The site on large ribosomal subunit protein eL22, a component of eukaryotic ribosomes, posed a mixed chemical problem. Acidic side chains lay among exposed aromatic and aliphatic ones, so a binder had to cover greasy surface without stranding charged groups away from water. The binder here was a nanobody. Nothing was measured: every structure was predicted, and every verdict on binding was inferred from those models.

Target sequence: MVAVRAKVGSRGFTRQRQLAKGKKVFKIDCSIPASDGIFSDDILSNFQQYFQDNVKLNGRKGKLTSKVRVNMRENILSITTTMAYRKKYFKYLTKKFLKKKDLRDWIRILAKGKDTYQLKYFNIQDQEEA

Starting nanobody: QVQLVESGGGLVQPGGSLRLSCAASGFTFRNYLMNWYRQVPGQGLEWVTSILSRGRTFYADSVKGRFTVSRDNPKSTVSLQMNSLKPEDTGVYYCMARDYVNTDDVHWGQGTQVTVSS

Backbone model:
């Protein structure tokens, strides 16, 4: 990727993820720990705010524009964006939040479909064997 | 057959204490998250407290500092110590178990009445 030419034809695309090819919605489903009271309304509100404050846009935190919107609805955090983000980036942020709330040892983050993670609990037997 | 049987409910004056117990059978108790819920007259079910298999506890704000949940995995029981009871704590208290692996696998007890009244 040392030489990129801006010409029509067979030129390659830079793999920088400045813009996605249309709007994407990423989701973190908190329904299970929320229904069990472990994710209180305060923790859900803090989770939404944590994403508002910590998702980077153009290398900066805390300056989300219309290009990245964070919403909490029915215990599901949604990140709607026209920017190119990796799904694992939102998993990483969720791990940091759970660690901040001293919940990381109890709650695991599992893929649920293409652009969705779901919060579940660790299997006690798997943890003991590992 | 799965059973959850609550006991220890009753009538108590404001400021009093009660200890609820929930005896479980028919499943591997240590593999389940245990919950207490209450049905308050005129309202839906309200989550009260949860205790994870390894003993981590969580409480609703309305009961923090007054209620203490504990579990005894060898005896397959979960207990709820309720101190400094208020009239708004009145309701039917239910024990509930949720499987860690199959989180749709939920079992409910029949409930025990707690009444806080002068």
């Amino acid at each position: 990727m040392v030489a990129v030419r801006a010409k029509v034809g067979s030129r390659g695309f830079t793999r920088q993820r400045q813009l996605a090819k249309g709007k994407k919605v990423f989701k973190i489903d908190c329904s299970i720990p929320a229904s069990d009271g472990i994710f209180s309304d305060d923790i859900l509100s803090n989770f939404q705010q944590y994403f508002q404050d910590n998702v980077k846009l153009n290398g900066r935190k805390g300056k989300l524009t219309s290009k990245v919107r964070v919403n909490m609805r029915e215990n599901i955090l949604s990140i709607t964006t026209t920017m190119a983000y990796r799904k694992k980036y939102f998993k990483y942020l969720t791990k940091k939040f759970l660690k901040k709330k001293d919940l990381r040892d109890w709650i695991r983050i599992l893929a649920k479909g293409k652009d969705t993670y779901q919060l579940k609990y660790f299997n006690i037997q798997d943890q003991e064997e590992a | 057959q799965v059973q959850l049987v609550e006991s220890g409910g009753g009538l108590v004056q404001p400021g009093g204490s009660l200890r609820l117990s929930c005896a479980a059978s028919g499943f591997t108790f240590r593999n389940y998250l245990m919950n207490w819920y209450r049905q308050v007259p005129g309202q839906g079910l309200e989550w009260v407290t949860s205790i994870l298999s390894r003993g981590r506890t969580f409480y609703a704000d309305s009961v923090k500092g007054r209620f203490t949940v504990s579990r005894d995995n060898p005896k397959s029981t979960v207990s709820l110590q309720m101190n400094s009871l208020k009239p708004e704590d009145t309701g039917v208290y239910y024990c509930m178990a949720r499987d860690y692996v199959n989180t749709d696998d939920v079992h409910w007890g029949q409930g025990t009445q707690v009444t806080v009244s002068s």

Residues are numbered sequentially along each chain, not by an antibody scheme. Mutated residues always belong to the nanobody, and their contact partners to the target.

## Step 1: Positions 54 and 55

Two mutations altered CDR2: Arg54 to Pro and Gly55 to Asp. Arg54 had hydrogen-bonded to the backbone of target Asp105 and rested against Trp106, while Gly55 had no stable partner.

The variant outperformed the starting design in silico and became the running best. Neither new residue held a steady contact, although nanobody Asn31 now met target Gln125. Proline may have stiffened the loop, but the contacts did not clearly explain the gain.

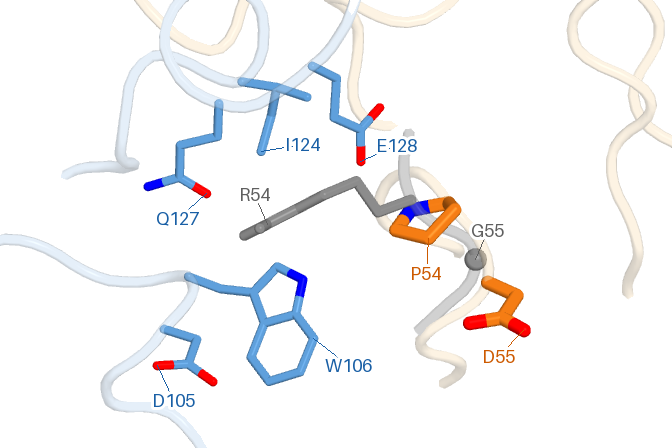
Arg54 to Pro and Gly55 to Asp near target Asp105 and Trp106, with old side chains in gray, new ones in orange and target residues in blue. In every panel, a dashed line is a polar contact in that particular model; the text follows the consensus of the predictions, so the two can differ.

## Step 2: Positions 33 and 52

Leu33 to Val in CDR1 came with Leu52 to Phe in CDR2. Leu33 had touched target Asp36 and Tyr121, and Leu52 had touched Ile38 and Trp106.

In silico, the pair underperformed the running best. Val33 kept only Tyr121, Phe52 added Tyr121 to its partners, and nanobody Arg56 gained a salt bridge to target Asp102. The shorter valine may have covered Asp36 poorly, though neither mutation was tested alone.

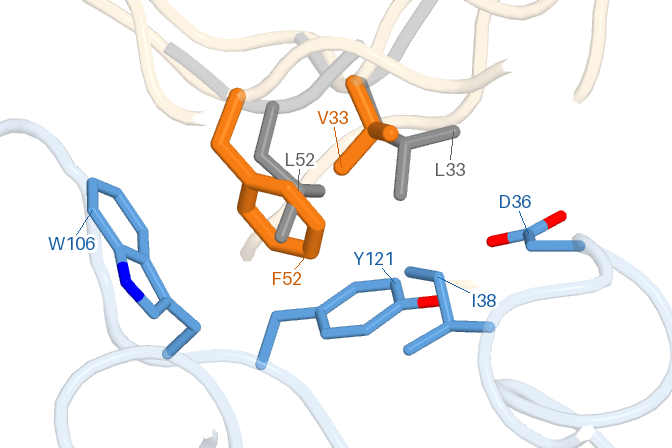
Leu52 to Phe and Leu33 to Val beside target Asp36, Ile38, Trp106 and Tyr121.

## Step 3: Positions 30 and 33

This step combined Arg30 to Ile with Leu33 to Val, both in CDR1. Arg30 had formed a salt bridge with target Glu128, and Leu33 had spanned Asp36 and Tyr121.

The design underperformed in silico. Ile30 lay against Gln125, and Val33 again reached only Tyr121. Losing a charge pair and shortening a side chain could both have contributed.

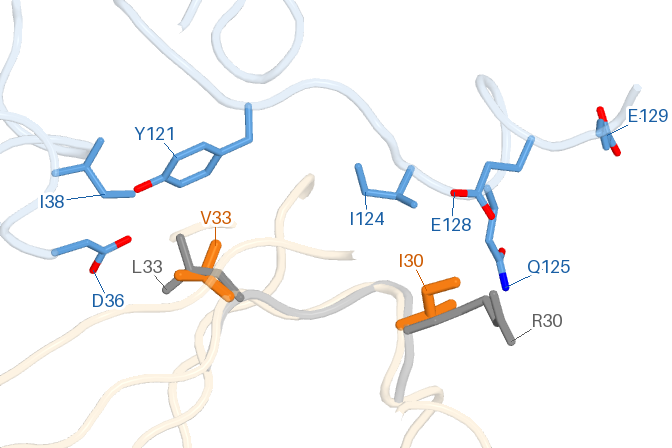
Arg30 to Ile and Leu33 to Val near target Asp36, Tyr121, Gln125 and Glu128.

## Step 4: Positions 33, 52 and 54

Leu33 to Val and Leu52 to Phe returned, joined by Pro54 to Arg. Leu33 had covered target Asp36 and Tyr121, Leu52 had covered Ile38 and Trp106, and Pro54 had no lasting contact.

Together they underperformed the running best in silico. Phe52 added Tyr121 and Ile124, and Arg54 touched Glu128, but Val33 missed Asp36 and nanobody Asn31 left target Gln125. Val33, common to three setbacks, was the natural suspect.

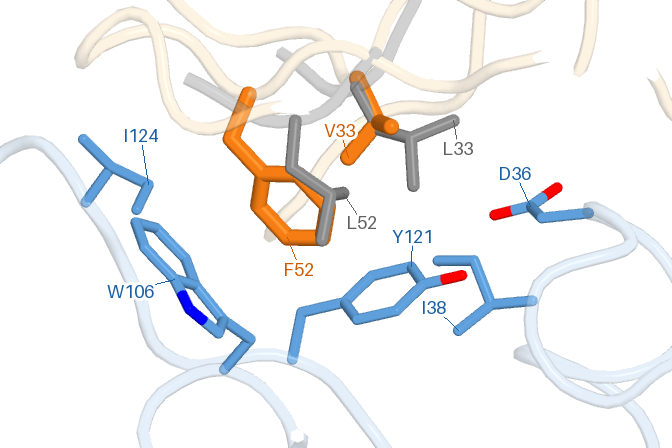
Leu52 to Phe and Leu33 to Val among target Asp36, Ile38, Trp106, Tyr121 and Ile124.

## Step 5: Positions 50 and 100

The mutations were Ser50 to Ala in CDR2 and Tyr100 to Leu in CDR3. Ser50 had hydrogen-bonded to the backbone of target Asp36, and Tyr100 had leaned on Tyr121 and Ile124.

This variant underperformed by a wide margin in silico. It could not be placed reliably on the target, so no new contacts could be read. Alanine lacks the hydroxyl and leucine the long aromatic face, and either loss might have mattered.

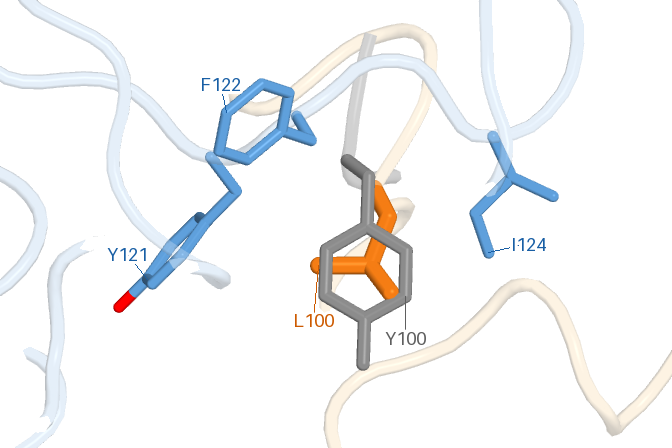
Tyr100 to Leu with target Tyr121, Phe122 and Ile124.

## Step 6: Positions 56 and 100

Arg56 to Lys in CDR2 accompanied Tyr100 to Arg. Arg56 had lain against target Trp106, and Tyr100 against Tyr121 and Ile124.

The result roughly matched the running best in silico and was not carried forward. Lys56 kept Trp106, while Arg100 kept Ile124 and hydrogen-bonded to the backbone of Phe122. Nanobody Asn31 lost target Gln125. Arginine's long stem and polar tip may have compensated for the missing ring.

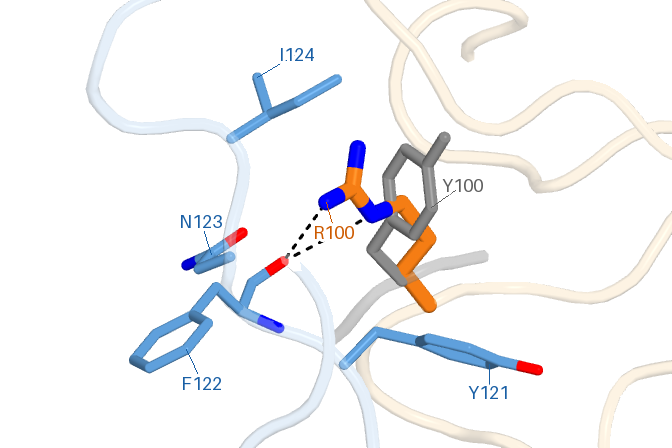
Tyr100 to Arg beside target Tyr121, Phe122, Asn123 and Ile124.

## Step 7: Positions 35 and 53

Next came Asn35 to Asp in CDR1 and Ser53 to Thr in CDR2. Asn35 had hydrogen-bonded to target Asp36, whereas Ser53 only grazed Trp106 and Ile124.

In silico the design underperformed heavily, and its binding geometry was uncertain. A plausible cause was replacing a hydrogen-bond donor with a negative charge beside Asp36, although the branched threonine could not be excluded.

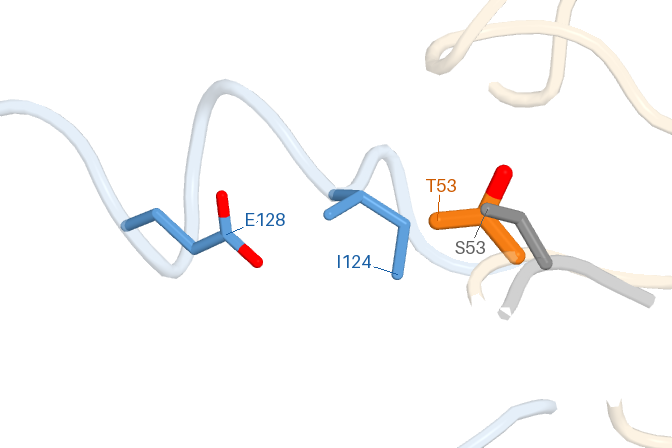
Ser53 to Thr near target Ile124 and Glu128.

## Step 8: Positions 31 and 58

This step made Asn31 to Asp in CDR1 and Phe58 to Asp in CDR2. Asn31 had touched target Gln125, and Phe58 had covered Ile38 and Leu103.

The variant underperformed in silico. Asp31 had no steady partner, and Asp58 touched Trp106 instead of the aliphatic pair. Nanobody Ser50 gained target Ile38, while nanobody Val101 lost target Asn123. A carboxylate was probably a poor substitute for a ring over hydrophobic surface.

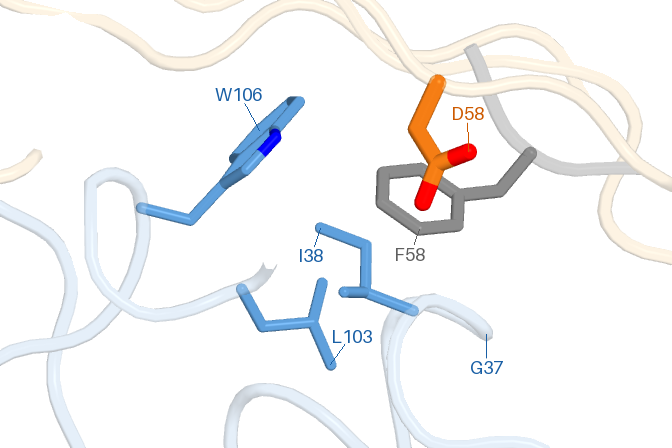
Phe58 to Asp with target Gly37, Ile38, Leu103 and Trp106.

## Step 9: Positions 33, 35 and 100

Three mutations arrived together: Leu33 to Arg, Asn35 to His and Tyr100 to Val. Leu33 had contacted target Asp36 and Tyr121, Asn35 had bonded to Asp36, and Tyr100 had met Tyr121 and Ile124.

The combination greatly underperformed in silico, leaving no trustworthy model of the complex. Larger residues may have crowded Asp36 while valine lacked tyrosine's reach, but these effects could not be separated.

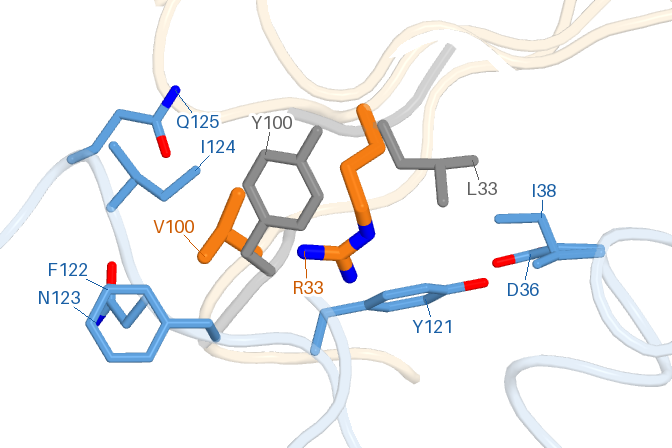
Leu33 to Arg and Tyr100 to Val near target Asp36, Tyr121 and Ile124.

## Step 10: Positions 50, 58 and 98

Ser50 to Gly and Phe58 to Tyr were combined with Arg98 to Phe in CDR3. Ser50 had bonded to the backbone of target Asp36, and Phe58 had covered Ile38 and Leu103. Arg98 had hydrogen-bonded to target Ser35 and lain against Asp36 in a salt bridge.

The design underperformed severely in silico and found no dependable placement. Phenylalanine can supply neither of arginine's polar interactions, which made that mutation a likely contributor.

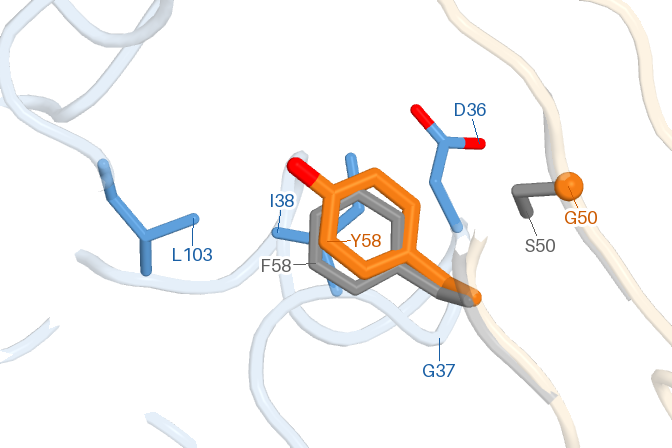
Phe58 to Tyr and Ser50 to Gly, overlaid on the earlier design's pose, with target Asp36, Gly37, Ile38 and Leu103.

## Step 11: Positions 33 and 50

Leu33 to Val was paired with Ser50 to Trp. Leu33 had touched target Asp36 and Tyr121, and Ser50 had bonded to the Asp36 backbone.

This pair underperformed in silico. Val33 kept only Tyr121, Trp50 reached Ile38, Trp106 and Tyr121, and the nanobody shifted on the target. Among other changes, its Tyr100 gained a hydrogen bond to target Asn123, while its Asn31 and Val101 lost their contacts. The bulky indole may have forced a less favorable fit.

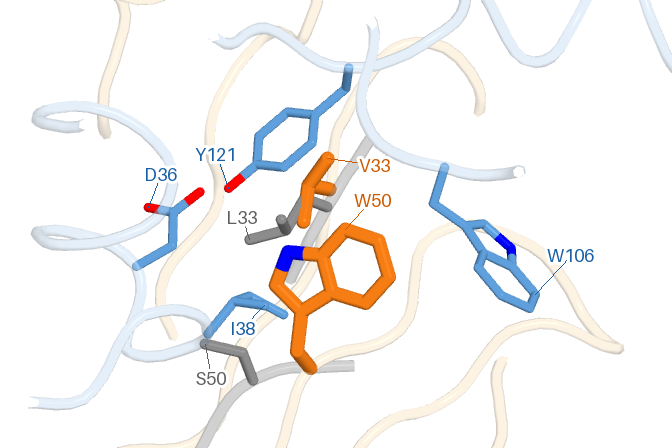
Ser50 to Trp and Leu33 to Val beside target Asp36, Ile38, Trp106 and Tyr121.

## Step 12: Positions 50, 52 and 54

CDR2 received Ser50 to Val, Leu52 to Phe and Pro54 to Arg. Ser50 had bonded to the backbone of target Asp36, Leu52 had touched Ile38 and Trp106, and Pro54 had no stable partner.

The trio outperformed the running best in silico and replaced it. Val50 met Ile38, Phe52 added Tyr121, and Arg54 lay against Gln127 and bonded to its backbone. Nanobody Asn31 lost target Gln125 and nanobody Leu33 lost target Asp36, so neither contact was indispensable. Step 4 had differed only in carrying Val33 and Ser50, which pointed to Leu33, Val50 or both as the advantage.

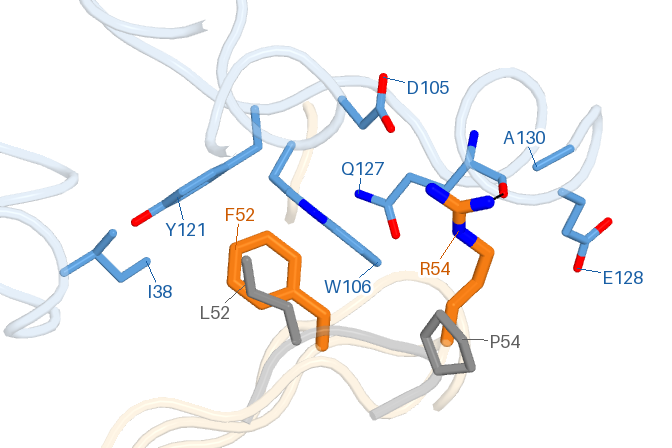
Leu52 to Phe and Pro54 to Arg near target Ile38, Trp106, Tyr121 and Gln127.

## Step 13: Positions 34 and 52

Met34 to Phe in CDR1 came with the reversion Phe52 to Leu. Met34 had no steady target contact, and Phe52 had touched Ile38, Trp106 and Tyr121.

In silico this design outperformed by a large margin, becoming the running best. Phe34 had no steady contact either, and Leu52 kept Ile38 and Trp106. Elsewhere in the nanobody, Arg30 gained target Ile124, Leu33 regained Asp36, the Ser53 backbone bonded to Trp106, and Val50 lost Ile38. Phe34 may have repositioned the loops from within the fold, or the smaller leucine may have let CDR2 settle closer.

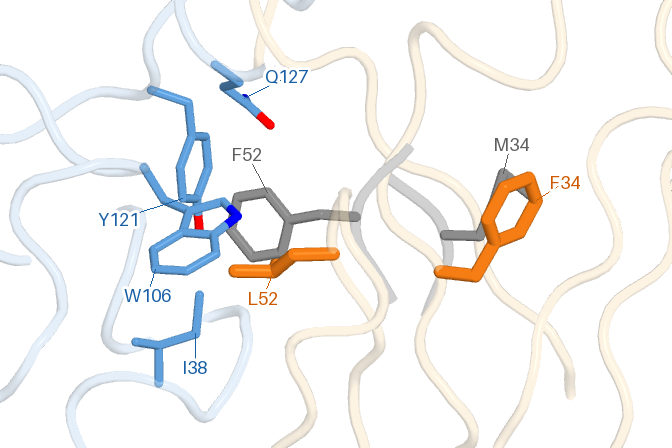
Phe52 to Leu and Met34 to Phe with target Ile38, Trp106, Tyr121 and Gln127.

## Step 14: Positions 35 and 98

The mutations were Asn35 to Ser and Arg98 to Leu. Both old residues had engaged target Asp36, by hydrogen bond and salt bridge respectively, and Arg98 had also bonded to the target's Ser35.

The variant underperformed the new running best sharply in silico, with no credible docking arrangement. The likely reason was that Asp36 lost both polar partners, since covering an unpaired carboxylate is costly.

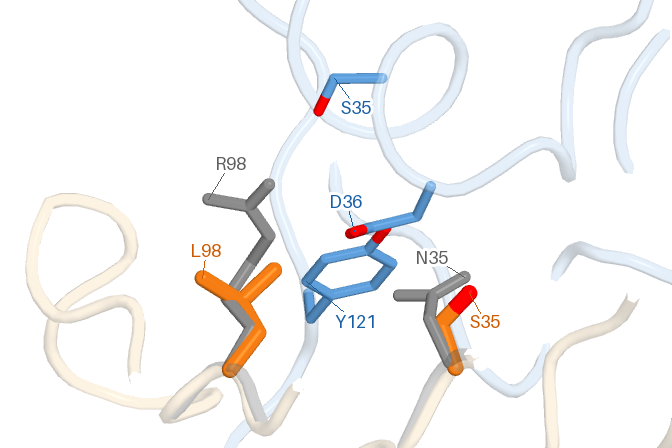
Arg98 to Leu and Asn35 to Ser, overlaid on the earlier design's pose, with target Ser35, Asp36 and Tyr121.

## Step 15: Positions 35, 53 and 54

This step joined Asn35 to Thr, Ser53 to Val and Arg54 to Ser. Asn35 had bonded to target Asp36, and Ser53 to Trp106 and Gln127. In the running best, Arg54 formed a salt bridge with Asp105 and rested on Trp106.

The design underperformed markedly in silico. Thr35 scarcely reached Asp36, Val53 touched Ile124, and Ser54 kept only Trp106. Nanobody Arg30 and Tyr100 also lost target Ile124 and Gln127, respectively. Losing polar interactions at all three mutated positions probably explained the drop.

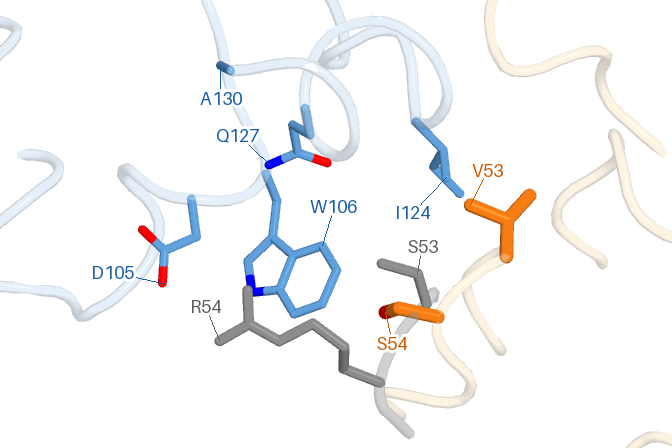
Arg54 to Ser and Ser53 to Val near target Asp105, Trp106, Ile124 and Gln127.

## Step 16: Positions 35 and 100

Asn35 to Asp was tried with Tyr100 to Arg. Asn35 had bonded to target Asp36, and Tyr100 had lain against Tyr121 and Gln127.

In silico the pair underperformed drastically, and the model gave no reliable contacts. Arg100 had been tolerated in step 6, albeit on an earlier design, so repulsion between nanobody Asp35 and target Asp36 was the likelier cause.

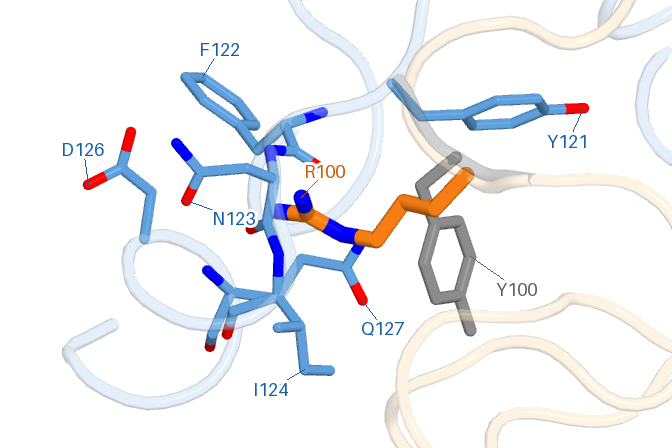
Tyr100 to Arg, overlaid on the earlier design's pose, with target Tyr121, Phe122, Ile124 and Gln127.

## Step 17: Positions 54 and 100

Arg54 to Gln accompanied Tyr100 to Ala. Arg54 had paired with target Asp105 and touched Trp106, while Tyr100 had contacted Tyr121 and Gln127.

This variant underperformed by a wide margin in silico. Gln54 merely brushed Ile124 and Gln127, as Ala100 did Tyr121 and Phe122. Nanobody Val50 regained target Ile38, but nanobody Leu33 lost Asp36 and Ser53 lost its bonds to Trp106. Shortening both side chains seemed to loosen the surrounding interface.

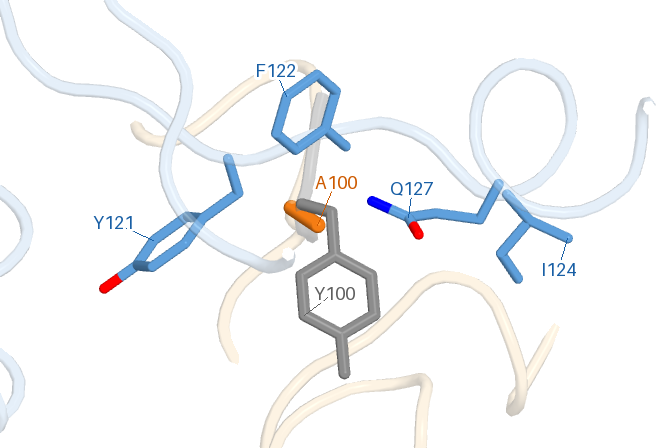
Tyr100 to Ala beside target Tyr121, Phe122, Ile124 and Gln127.

## Step 18: Positions 53 and 56

Ser53 to Gln was combined with Arg56 to Tyr. Ser53 had hydrogen-bonded to target Trp106 and Gln127, and Arg56 had bonded to the Asp102 backbone while resting on Trp106.

The pair greatly underperformed in silico. Gln53 only skimmed Gln125, and Tyr56 kept Trp106 alone. Nanobody Arg30 lost target Ile124 and Glu128, and nanobody Arg54 lost its salt bridge to target Asp105. The new side chains may have disturbed the close seating of CDR2.

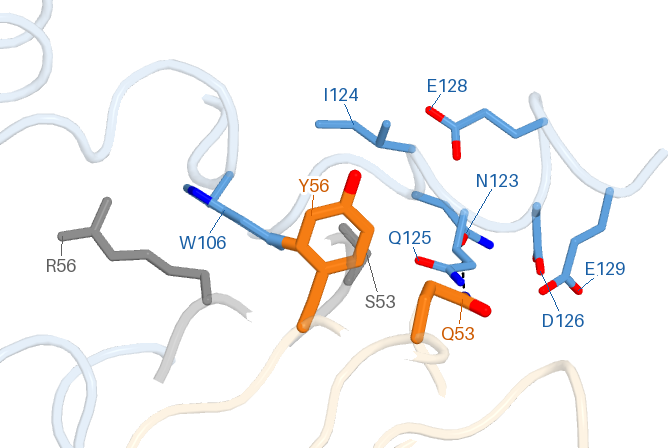
Ser53 to Gln and Arg56 to Tyr near target Trp106, Ile124, Gln125 and Glu128.

## What the predictions favor

The best design overall came from step 13 and far outperformed the start in silico. Its net mutations were Met34 to Phe, Ser50 to Val and Gly55 to Asp. None held a steady target contact in its confidently predicted interface, which suggested that their benefit was indirect.

Final nanobody: QVQLVESGGGLVQPGGSLRLSCAASGFTFRNYLFNWYRQVPGQGLEWVTVILSRDRTFYADSVKGRFTVSRDNPKSTVSLQMNSLKPEDTGVYYCMARDYVNTDDVHWGQGTQVTVSS

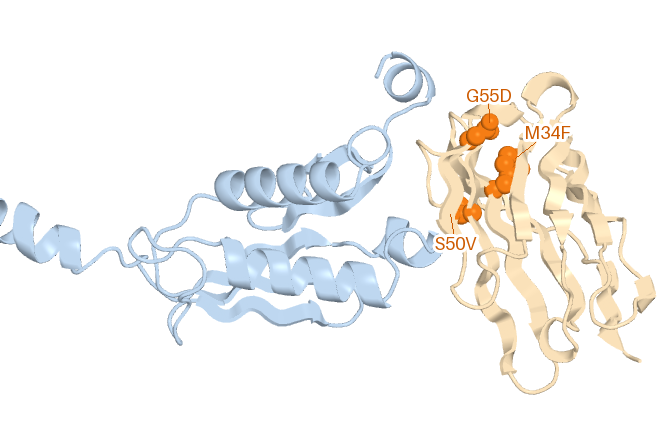
The whole final complex, with the target in pale blue, the nanobody in pale orange and side chains that differ from the start as orange spheres.

Because mutations always came in groups, preferences at single positions remain inferences. Most consistently, the predictions favor polar partners for target Asp36: a neutral hydrogen-bond donor at nanobody Asn35 and a positive charge at Arg98, with Leu33 alongside. The nanobody's framework residues Tyr37 and Trp47 bond to the nearby target backbone.

Over target Ile38, Leu103 and Trp106, the models favor hydrophobic cover from nanobody Leu52 and Phe58, next to a small, hydrogen-bonding Ser53. Nanobody position 100 appears to need a long side chain near target Tyr121, with tyrosine retained and arginine tolerated once. Nanobody Arg30, Arg54 and Arg56 meet target Glu128, Asp105 and the Asp102 backbone, respectively, although proline served at position 54 in an earlier design.

The predictions argue against acids at nanobody positions 35 and 58, a hydrophobic residue at 98, valine at 33, shorter aliphatic residues at 100 and larger residues at 53. They favor preserving the polar network while adjusting the residues that support it, since extra contacts from bulkier side chains did not reliably improve predicted binding.